# Tuning an antibody Fv against Thermanaerothrix hemerythrin

Target, hemerythrin from Thermanaerothrix: MFAWSPIYSIGVEQYDEQHKRLFAIAQKLYDAMSAGQGRAVLNEIFDELIEYTRTHFASEEALMVRYAYPDYEAHRLQHEDLTRQVLELRDKYHNGQIALSIPVMNFLKDWLRNHIYESDKRYGQYLNQKGVR

Starting Fv: VH: DVQLQESGPSLVKPSQTLSLTCSVTGDSIRYNSASWIRKFPGNRLEYMGYVRLSGKGIYNPSLKSRISITRDTSKNQYYLDLNSVTTEDTATYYCANRLLEYWGQGTLVTVSA VL: DIVLTQSPATLSVTPGNSVSLSCRASQSIWANLHWYQQKSHESPRLLIKYAAVSESGIPSRFSGSGSGTDFTLSINSVETEDFGMYFCQQDLSDIFTFGGGTKLEIK

In silico complex, binder last:
Amino acid sequence: MFAWSPIYSIGVEQYDEQHKRLFAIAQKLYDAMSAGQGRAVLNEIFDELIEYTRTHFASEEALMVRYAYPDYEAHRLQHEDLTRQVLELRDKYHNGQIALSIPVMNFLKDWLRNHIYESDKRYGQYLNQKGVR
Amino acid sequence: DVQLQESGPSLVKPSQTLSLTCSVTGDSIRYNSASWIRKFPGNRLEYMGYVRLSGKGIYNPSLKSRISITRDTSKNQYYLDLNSVTTEDTATYYCANRLLEYWGQGTLVTVSA
Amino acid sequence: DIVLTQSPATLSVTPGNSVSLSCRASQSIWANLHWYQQKSHESPRLLIKYAAVSESGIPSRFSGSGSGTDFTLSINSVETEDFGMYFCQQDLSDIFTFGGGTKLEIK
């Protein structure tokens, strides 16, 4: 479901490693759901995903400022929106309003993939032009 | 405007449990994580651990089974418990947000017989 | 375990001169290195995040550089308010570590 592939590379080693970790945490959530593990286990993995997402976004945003990335504000707003979406999903799941399911996992897959393809690849190309690999 | 403030005893006897509270104002801790840090006499800083959004504590291995970091979202507070203290646990204790961007004022705890 | 080694342990400087403080990591931490100032009876204050990005409200005389294992905090034209302790910190691992600190004192 969330296997890393070279197609997800943005050409910057630090962020490729962070993206691999995001995919690994999301895959762990999928595997635990598929194995029928309980809510406490799923909650912990979901919170791990959210915590690492915030760390990853903070790291990207700092380097956007460092290298004067022209689309910084648009990218930062995308990060805020993605964070809001996953926190709302967590609240619904934690409150028992939804269950983890294949449609929810597909939402998370699209959420990760769209961030990388739509925004981070452009940012990676910009960093490469600045000599960052 | 988020503020953190540590509170608890300033003097603890060896072998007792050190218990501290971090009170948070200006934001809810429901969606936030927090860290505990201490500074020893001699200006060495040690990251003690943090509490995840789930309430699970993640701890420095050097403190292993002696430490517990917890929270109560209804009181908007984080807690530090350090068991079986010795004089080497004498330090100023700080709470901070997860990424250490803003810190409490710190509270000096002396462990002395 | 990511060990951060700061040097020198103490740095004496006359106000108006410039200084550089070193932090070396035991392994590559990319840009996951942050600098703090702590004056007497105060809490640590974040100065520089991600090796080179100034925190809001930090004077421009403070700057950071480096990546990987070797990092530098530079203070141009040191002012009397700058004396105190300086720490580096890494957040690549879940359990953060700090350098041993550099004391900046008046010569």

The site lay on the target's helices. It included an acidic patch (E44, D47, E48 and E51) near R54, R90 and D91, a stretch of small side chains (A58, S59 and A62) leading to R66, and a polar group made up of Q14, E17, Q18 and R21. In the starting design, the heavy chain (HC) covered the acidic patch and its neighbours, while the light chain (LC) covered the other two areas.

Binder residues carry an HC or LC label, and numbering runs sequentially along each chain rather than following an antibody scheme. All structures and binding outcomes here were predicted by computation, with no measurements behind them.

## Round 1: HC R52K

HC R52K, in CDR-H2, decreased predicted affinity. The arginine had formed salt bridges with target E44 and E51 while lying against E48 and E51, whereas the lysine could not be placed reliably. Since both are positive, charge alone was apparently not enough. Arginine's broad guanidinium group probably spanned the carboxylates better than lysine's single amine. The starting Fv remained the working design.

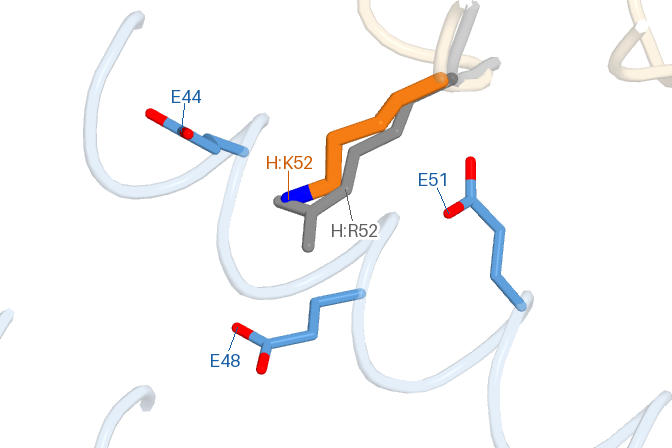
HC R52K is shown with target E44, E48 and E51, with the old side chain in gray, the new one in orange and target residues in blue. Each close-up shows one of several predicted models, with close polar atoms joined by dashes; the description keeps to bonds found in a majority of the models.

## Round 2: LC L92K

With LC L92K, in CDR-L3, computed binding went up sharply, and the mutation was carried forward. Neither leucine nor lysine made a consistent contact with the target. Elsewhere, HC Y50 gained a hydrogen bond and packing with target E51, and LC W30 reached target Q18. HC L53 lost its hold on target E51, and HC K56 lost its salt bridge to target E44. These indirect shifts did not clearly account for so large a gain.

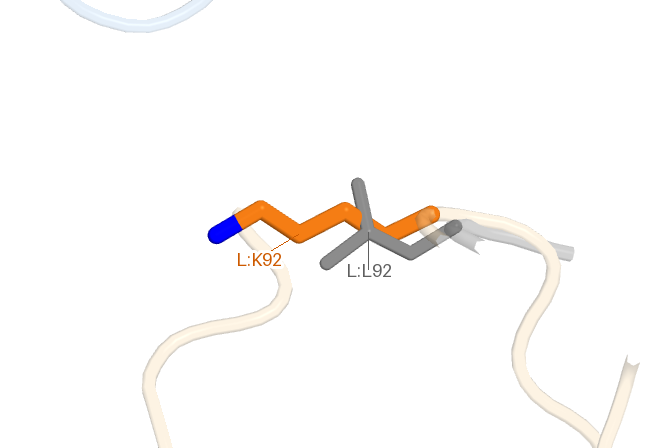
LC L92K is shown with no target residue near enough to be drawn.

## Round 3: HC L99R

The modelled interface improved with HC L99R, in CDR-H3. The leucine had found no lasting partner, but the arginine hydrogen-bonded to target T55. A longer side chain with a polar tip plausibly made use of a hydroxyl that leucine could not bond to. The working design now carried LC L92K and HC L99R.

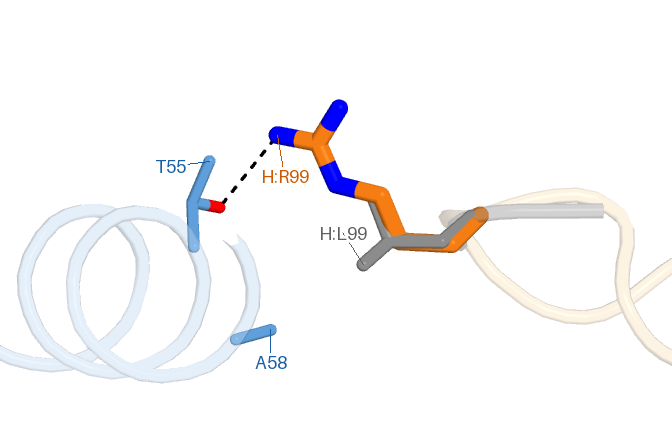
HC L99R is shown beside target T55 and A58.

## Round 4: LC W30Y

LC W30Y, in CDR-L1, gave a poorer predicted binder and was dropped. The tryptophan had rested across target Q14, E17 and Q18. Tyrosine lay against E13, Q14 and E17 instead, with hydrogen bonds to E13 and E17. Meanwhile, target E51 lost its contacts with HC Y50 and a salt bridge with HC R98, although it regained HC L53.

Exposed hydrogen bonds compete with water, so the new ones may have been worth less than the broad indole surface and the lost HC contacts.

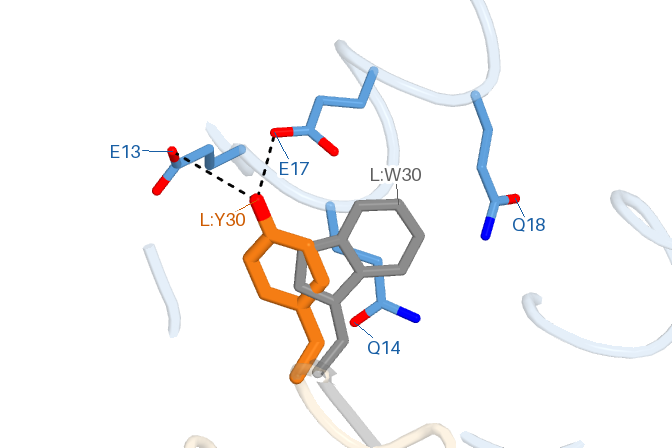
LC W30Y is shown against target E13, Q14, E17 and Q18.

## Round 5: LC Y50W

Computed binding went down with LC Y50W, in CDR-L2. Both rings sat on target A58, S59 and A62, so the local contacts did not explain the difference. As in the previous round, target E51 exchanged HC Y50 and HC R98 for HC L53. The bulkier ring may have altered how the whole Fv was seated. The tyrosine stayed.

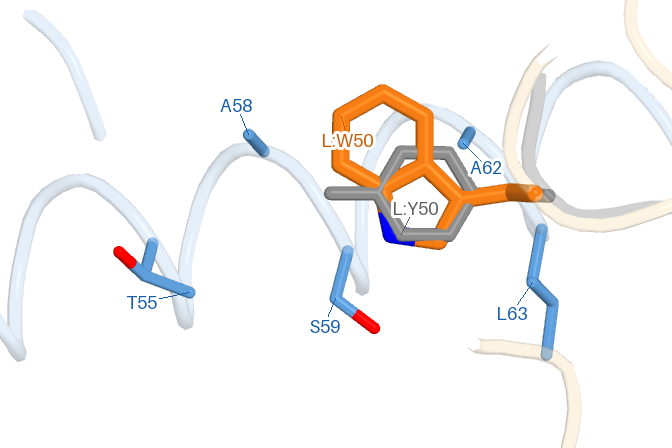
LC Y50W is shown with target T55, A58, S59, A62 and L63.

## Round 6: LC Y50F

LC Y50F left predicted affinity about the same. Phenylalanine covered target A58, S59 and A62 just as tyrosine had. This suggested that the hydroxyl added little, and that the useful feature was a six-membered ring lying over small side chains on the helix. The working design did not change.

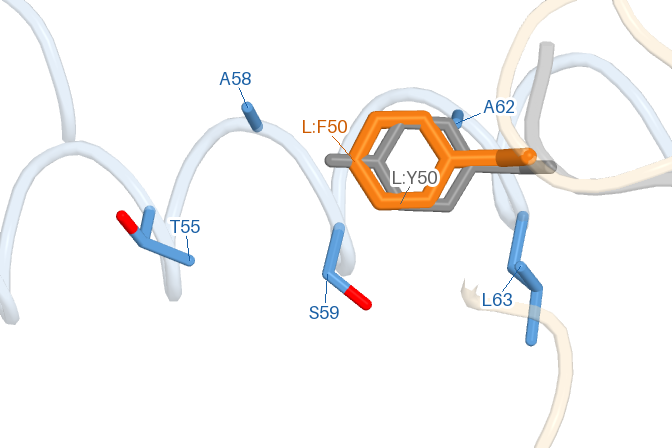
LC Y50F is shown near target A58, S59 and A62 and their neighbours.

## Round 7: HC L53D

The modelled interface deteriorated with HC L53D, in CDR-H2, so the leucine was retained. It had leaned against target D47. Aspartate gained a salt bridge to target R90 but also brought its negative charge close to D47, and target E44 lost its salt bridge with HC R52 and its hydrogen bond with HC S54. Repulsion beside the acidic patch probably outweighed the new ion pair.

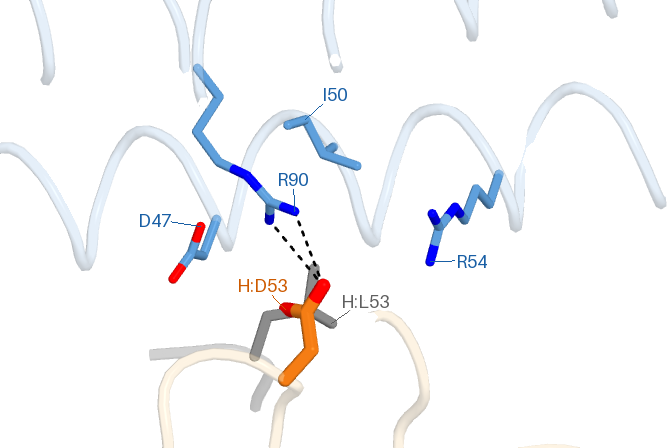
HC L53D is shown among target D47, I50, R54 and R90.

## Round 8: HC Y50R

HC Y50R, also in CDR-H2, was expected to reduce affinity and was not kept. Tyrosine had both pressed against target E51 and hydrogen-bonded to it, while arginine held no consistent contact. HC L53 picked up packing with E51, but HC S54 lost its hydrogen bond to target E44 and its packing with D47. A complementary charge seemed a poor substitute for a well-placed ring and hydroxyl, perhaps because HC R52 and HC R98 already paired with that glutamate.

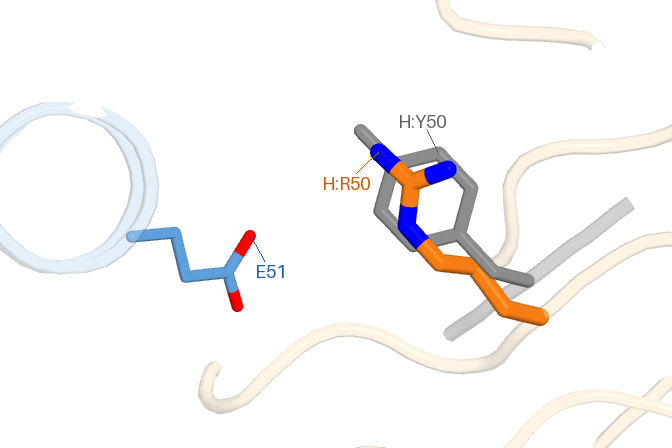
HC Y50R is shown next to target E51.

## Round 9: LC W30N

Predicted affinity decreased steeply with LC W30N. Where tryptophan had covered target Q14, E17 and Q18, asparagine only grazed Q14 and E17. The hydrogen bonds from LC N32 to target Q14 and from HC S54 to target E44 also disappeared, though the HC L53 backbone gained one to target R90.

The order of tryptophan, then tyrosine, then asparagine suggested that this position depended on a large, flat surface. Even polar target side chains have methylene groups for a ring to rest on. The working design kept its tryptophan.

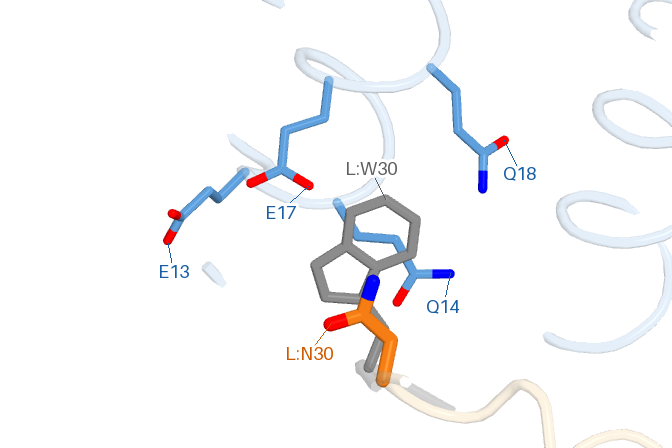
LC W30N is shown alongside target E13, Q14, E17 and Q18.

## Round 10: LC Y50S

LC Y50S made a much poorer predicted binder and was discarded. The ring's packing over target A58, S59 and A62 gave way to glancing contact with A62 and R66. With such short side chains on the target's side, the binder probably had to supply the bulk, and serine's hydroxyl could not stand in for it.

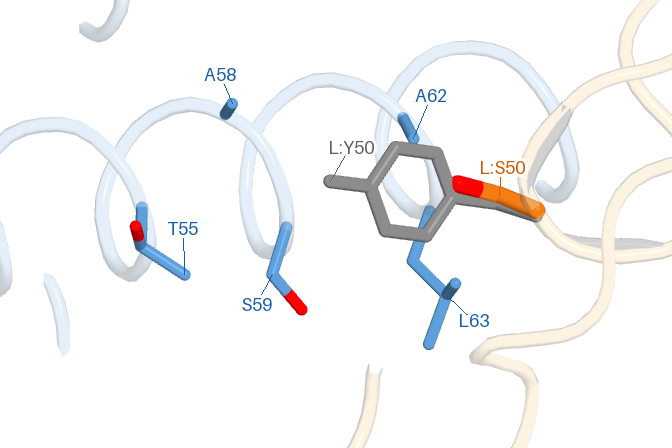
LC Y50S is shown facing target T55, A58, S59, A62 and L63.

## Round 11: LC Y50R

With LC Y50R, computed binding went far down, and tyrosine again stayed. Unlike the ring on target A58, S59 and A62, arginine had no well-defined placement. A flexible, charged side chain was likely a poor match for this small uncharged surface, which offered no carboxylate to anchor it.

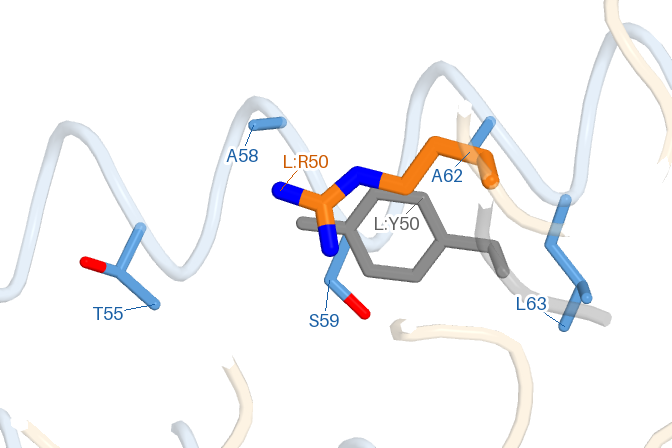
LC Y50R is shown by target A58, S59 and A62, along with T55 and L63.

## Round 12: LC A51P

LC A51P, in CDR-L2, decreased predicted affinity and was left behind. Alanine had only brushed target R66, and proline kept no regular contact. So small a loss hardly explained the result. Proline restricts the backbone and removes an amide hydrogen, which may have been unfavorable in the loop that presented LC Y50.

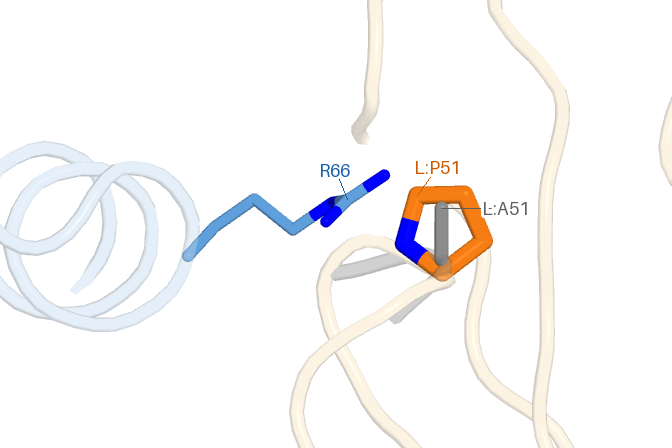
LC A51P is shown with target R66.

## Round 13: LC N32Q

Computed binding was essentially unchanged by LC N32Q, in CDR-L1. Glutamine preserved the asparagine's hydrogen bond to target Q14 and added one to S59. The cost of ordering a longer side chain may have cancelled any benefit from the extra bond. The working design retained asparagine.

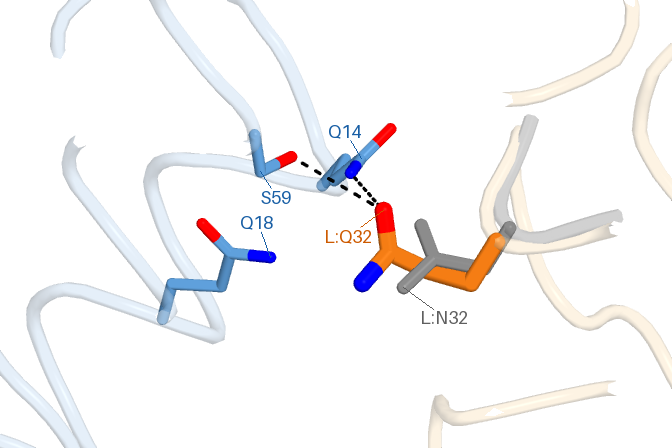
LC N32Q is shown near target Q14, Q18 and S59.

## Round 14: HC L53V

HC L53V gave a comparable predicted binder and was not adopted. Valine sat against target D47 as leucine had, although HC Y31 lost its hydrogen bond and packing with target D91. Set beside the aspartate result, this suggested that the position tolerated a smaller hydrophobic residue more readily than a negative one.

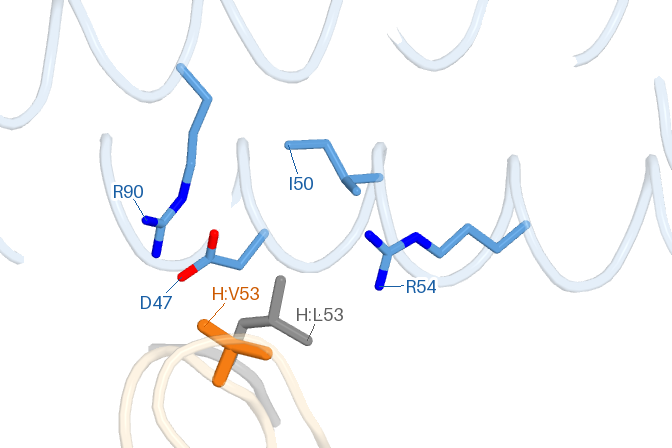
HC L53V is shown with target D47, I50, R54 and R90.

## Round 15: HC S54G

Predicted affinity increased with HC S54G, in CDR-H2, and the mutation joined the working design. Serine had lain against target E44 and D47, with a hydrogen bond to E44 and a backbone hydrogen bond to D47. Glycine only skimmed target D47 and R90. HC R52 lost its salt bridge to target E44, but was also no longer close to the like charge of target R21.

The contacts, mostly losses, did not readily explain the gain. Glycine's backbone freedom may have let the loop settle with less strain.

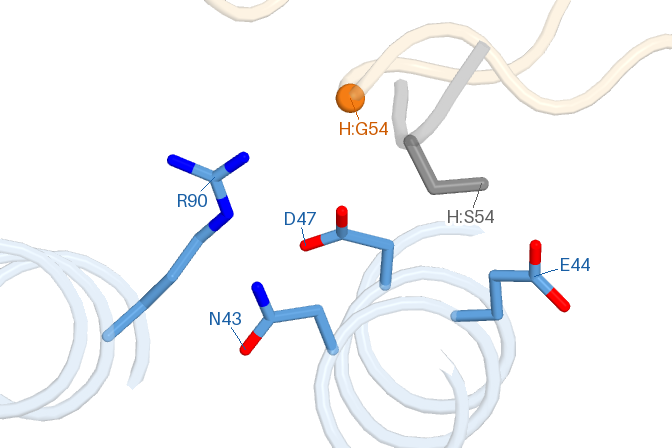
HC S54G is shown beside target N43, E44, D47 and R90.

## The final design

The best design combined LC L92K, HC L99R and HC S54G. It was a far better predicted binder than the starting Fv, and its interface was modelled with confidence.

Final Fv: VH: DVQLQESGPSLVKPSQTLSLTCSVTGDSIRYNSASWIRKFPGNRLEYMGYVRLGGKGIYNPSLKSRISITRDTSKNQYYLDLNSVTTEDTATYYCANRRLEYWGQGTLVTVSA VL: DIVLTQSPATLSVTPGNSVSLSCRASQSIWANLHWYQQKSHESPRLLIKYAAVSESGIPSRFSGSGSGTDFTLSINSVETEDFGMYFCQQDKSDIFTFGGGTKLEIK

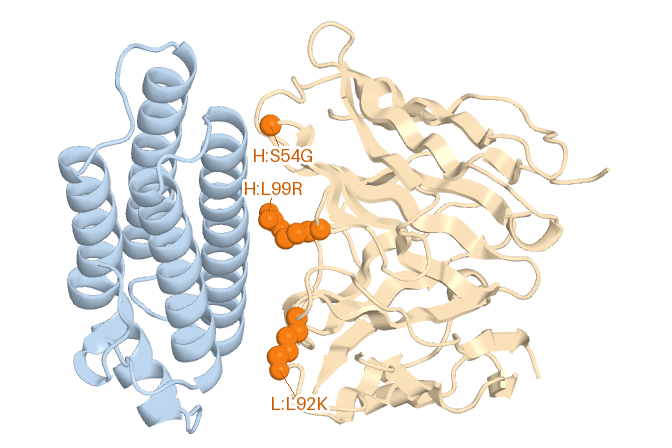
The whole final complex is shown with the target in pale blue, the binder in pale orange and the side chains that differ from the start as orange spheres.

## What the predictions favored for this target

At the acidic patch, the predictions favored well-placed basic groups and hydrogen-bond donors. In the final model, target E51 formed salt bridges with HC R52 and HC R98 and hydrogen bonds with HC S33 and HC Y50, while HC K56 paired with target E44. Nearby, HC R30 and HC Y31 held target D91. HC position 53 suited leucine or valine against target D47, and HC position 54 did better as glycine than as serine.

On the LC side, aromatic shape appeared to matter most. The preferred residues were tryptophan at LC 30, over target Q14, E17 and Q18, and tyrosine or phenylalanine at LC 50, over target S59 and A62. Either asparagine or glutamine at LC 32 could bond to target Q14. LC D94 paired with target R21, and CDR-L2 lay against target R66.

Lysine at LC 92 and arginine at HC 99 were both favored over leucine, although neither was among the final model's steady contacts, so their benefit may have been partly indirect.

The predictions argued against shrinking LC W30, putting tryptophan, serine or arginine at LC 50, introducing proline at LC 51, or placing aspartate at HC 53. Nor did positive charge suffice at the acidic patch, where lysine at HC 52 and arginine at HC 50 both lowered computed binding.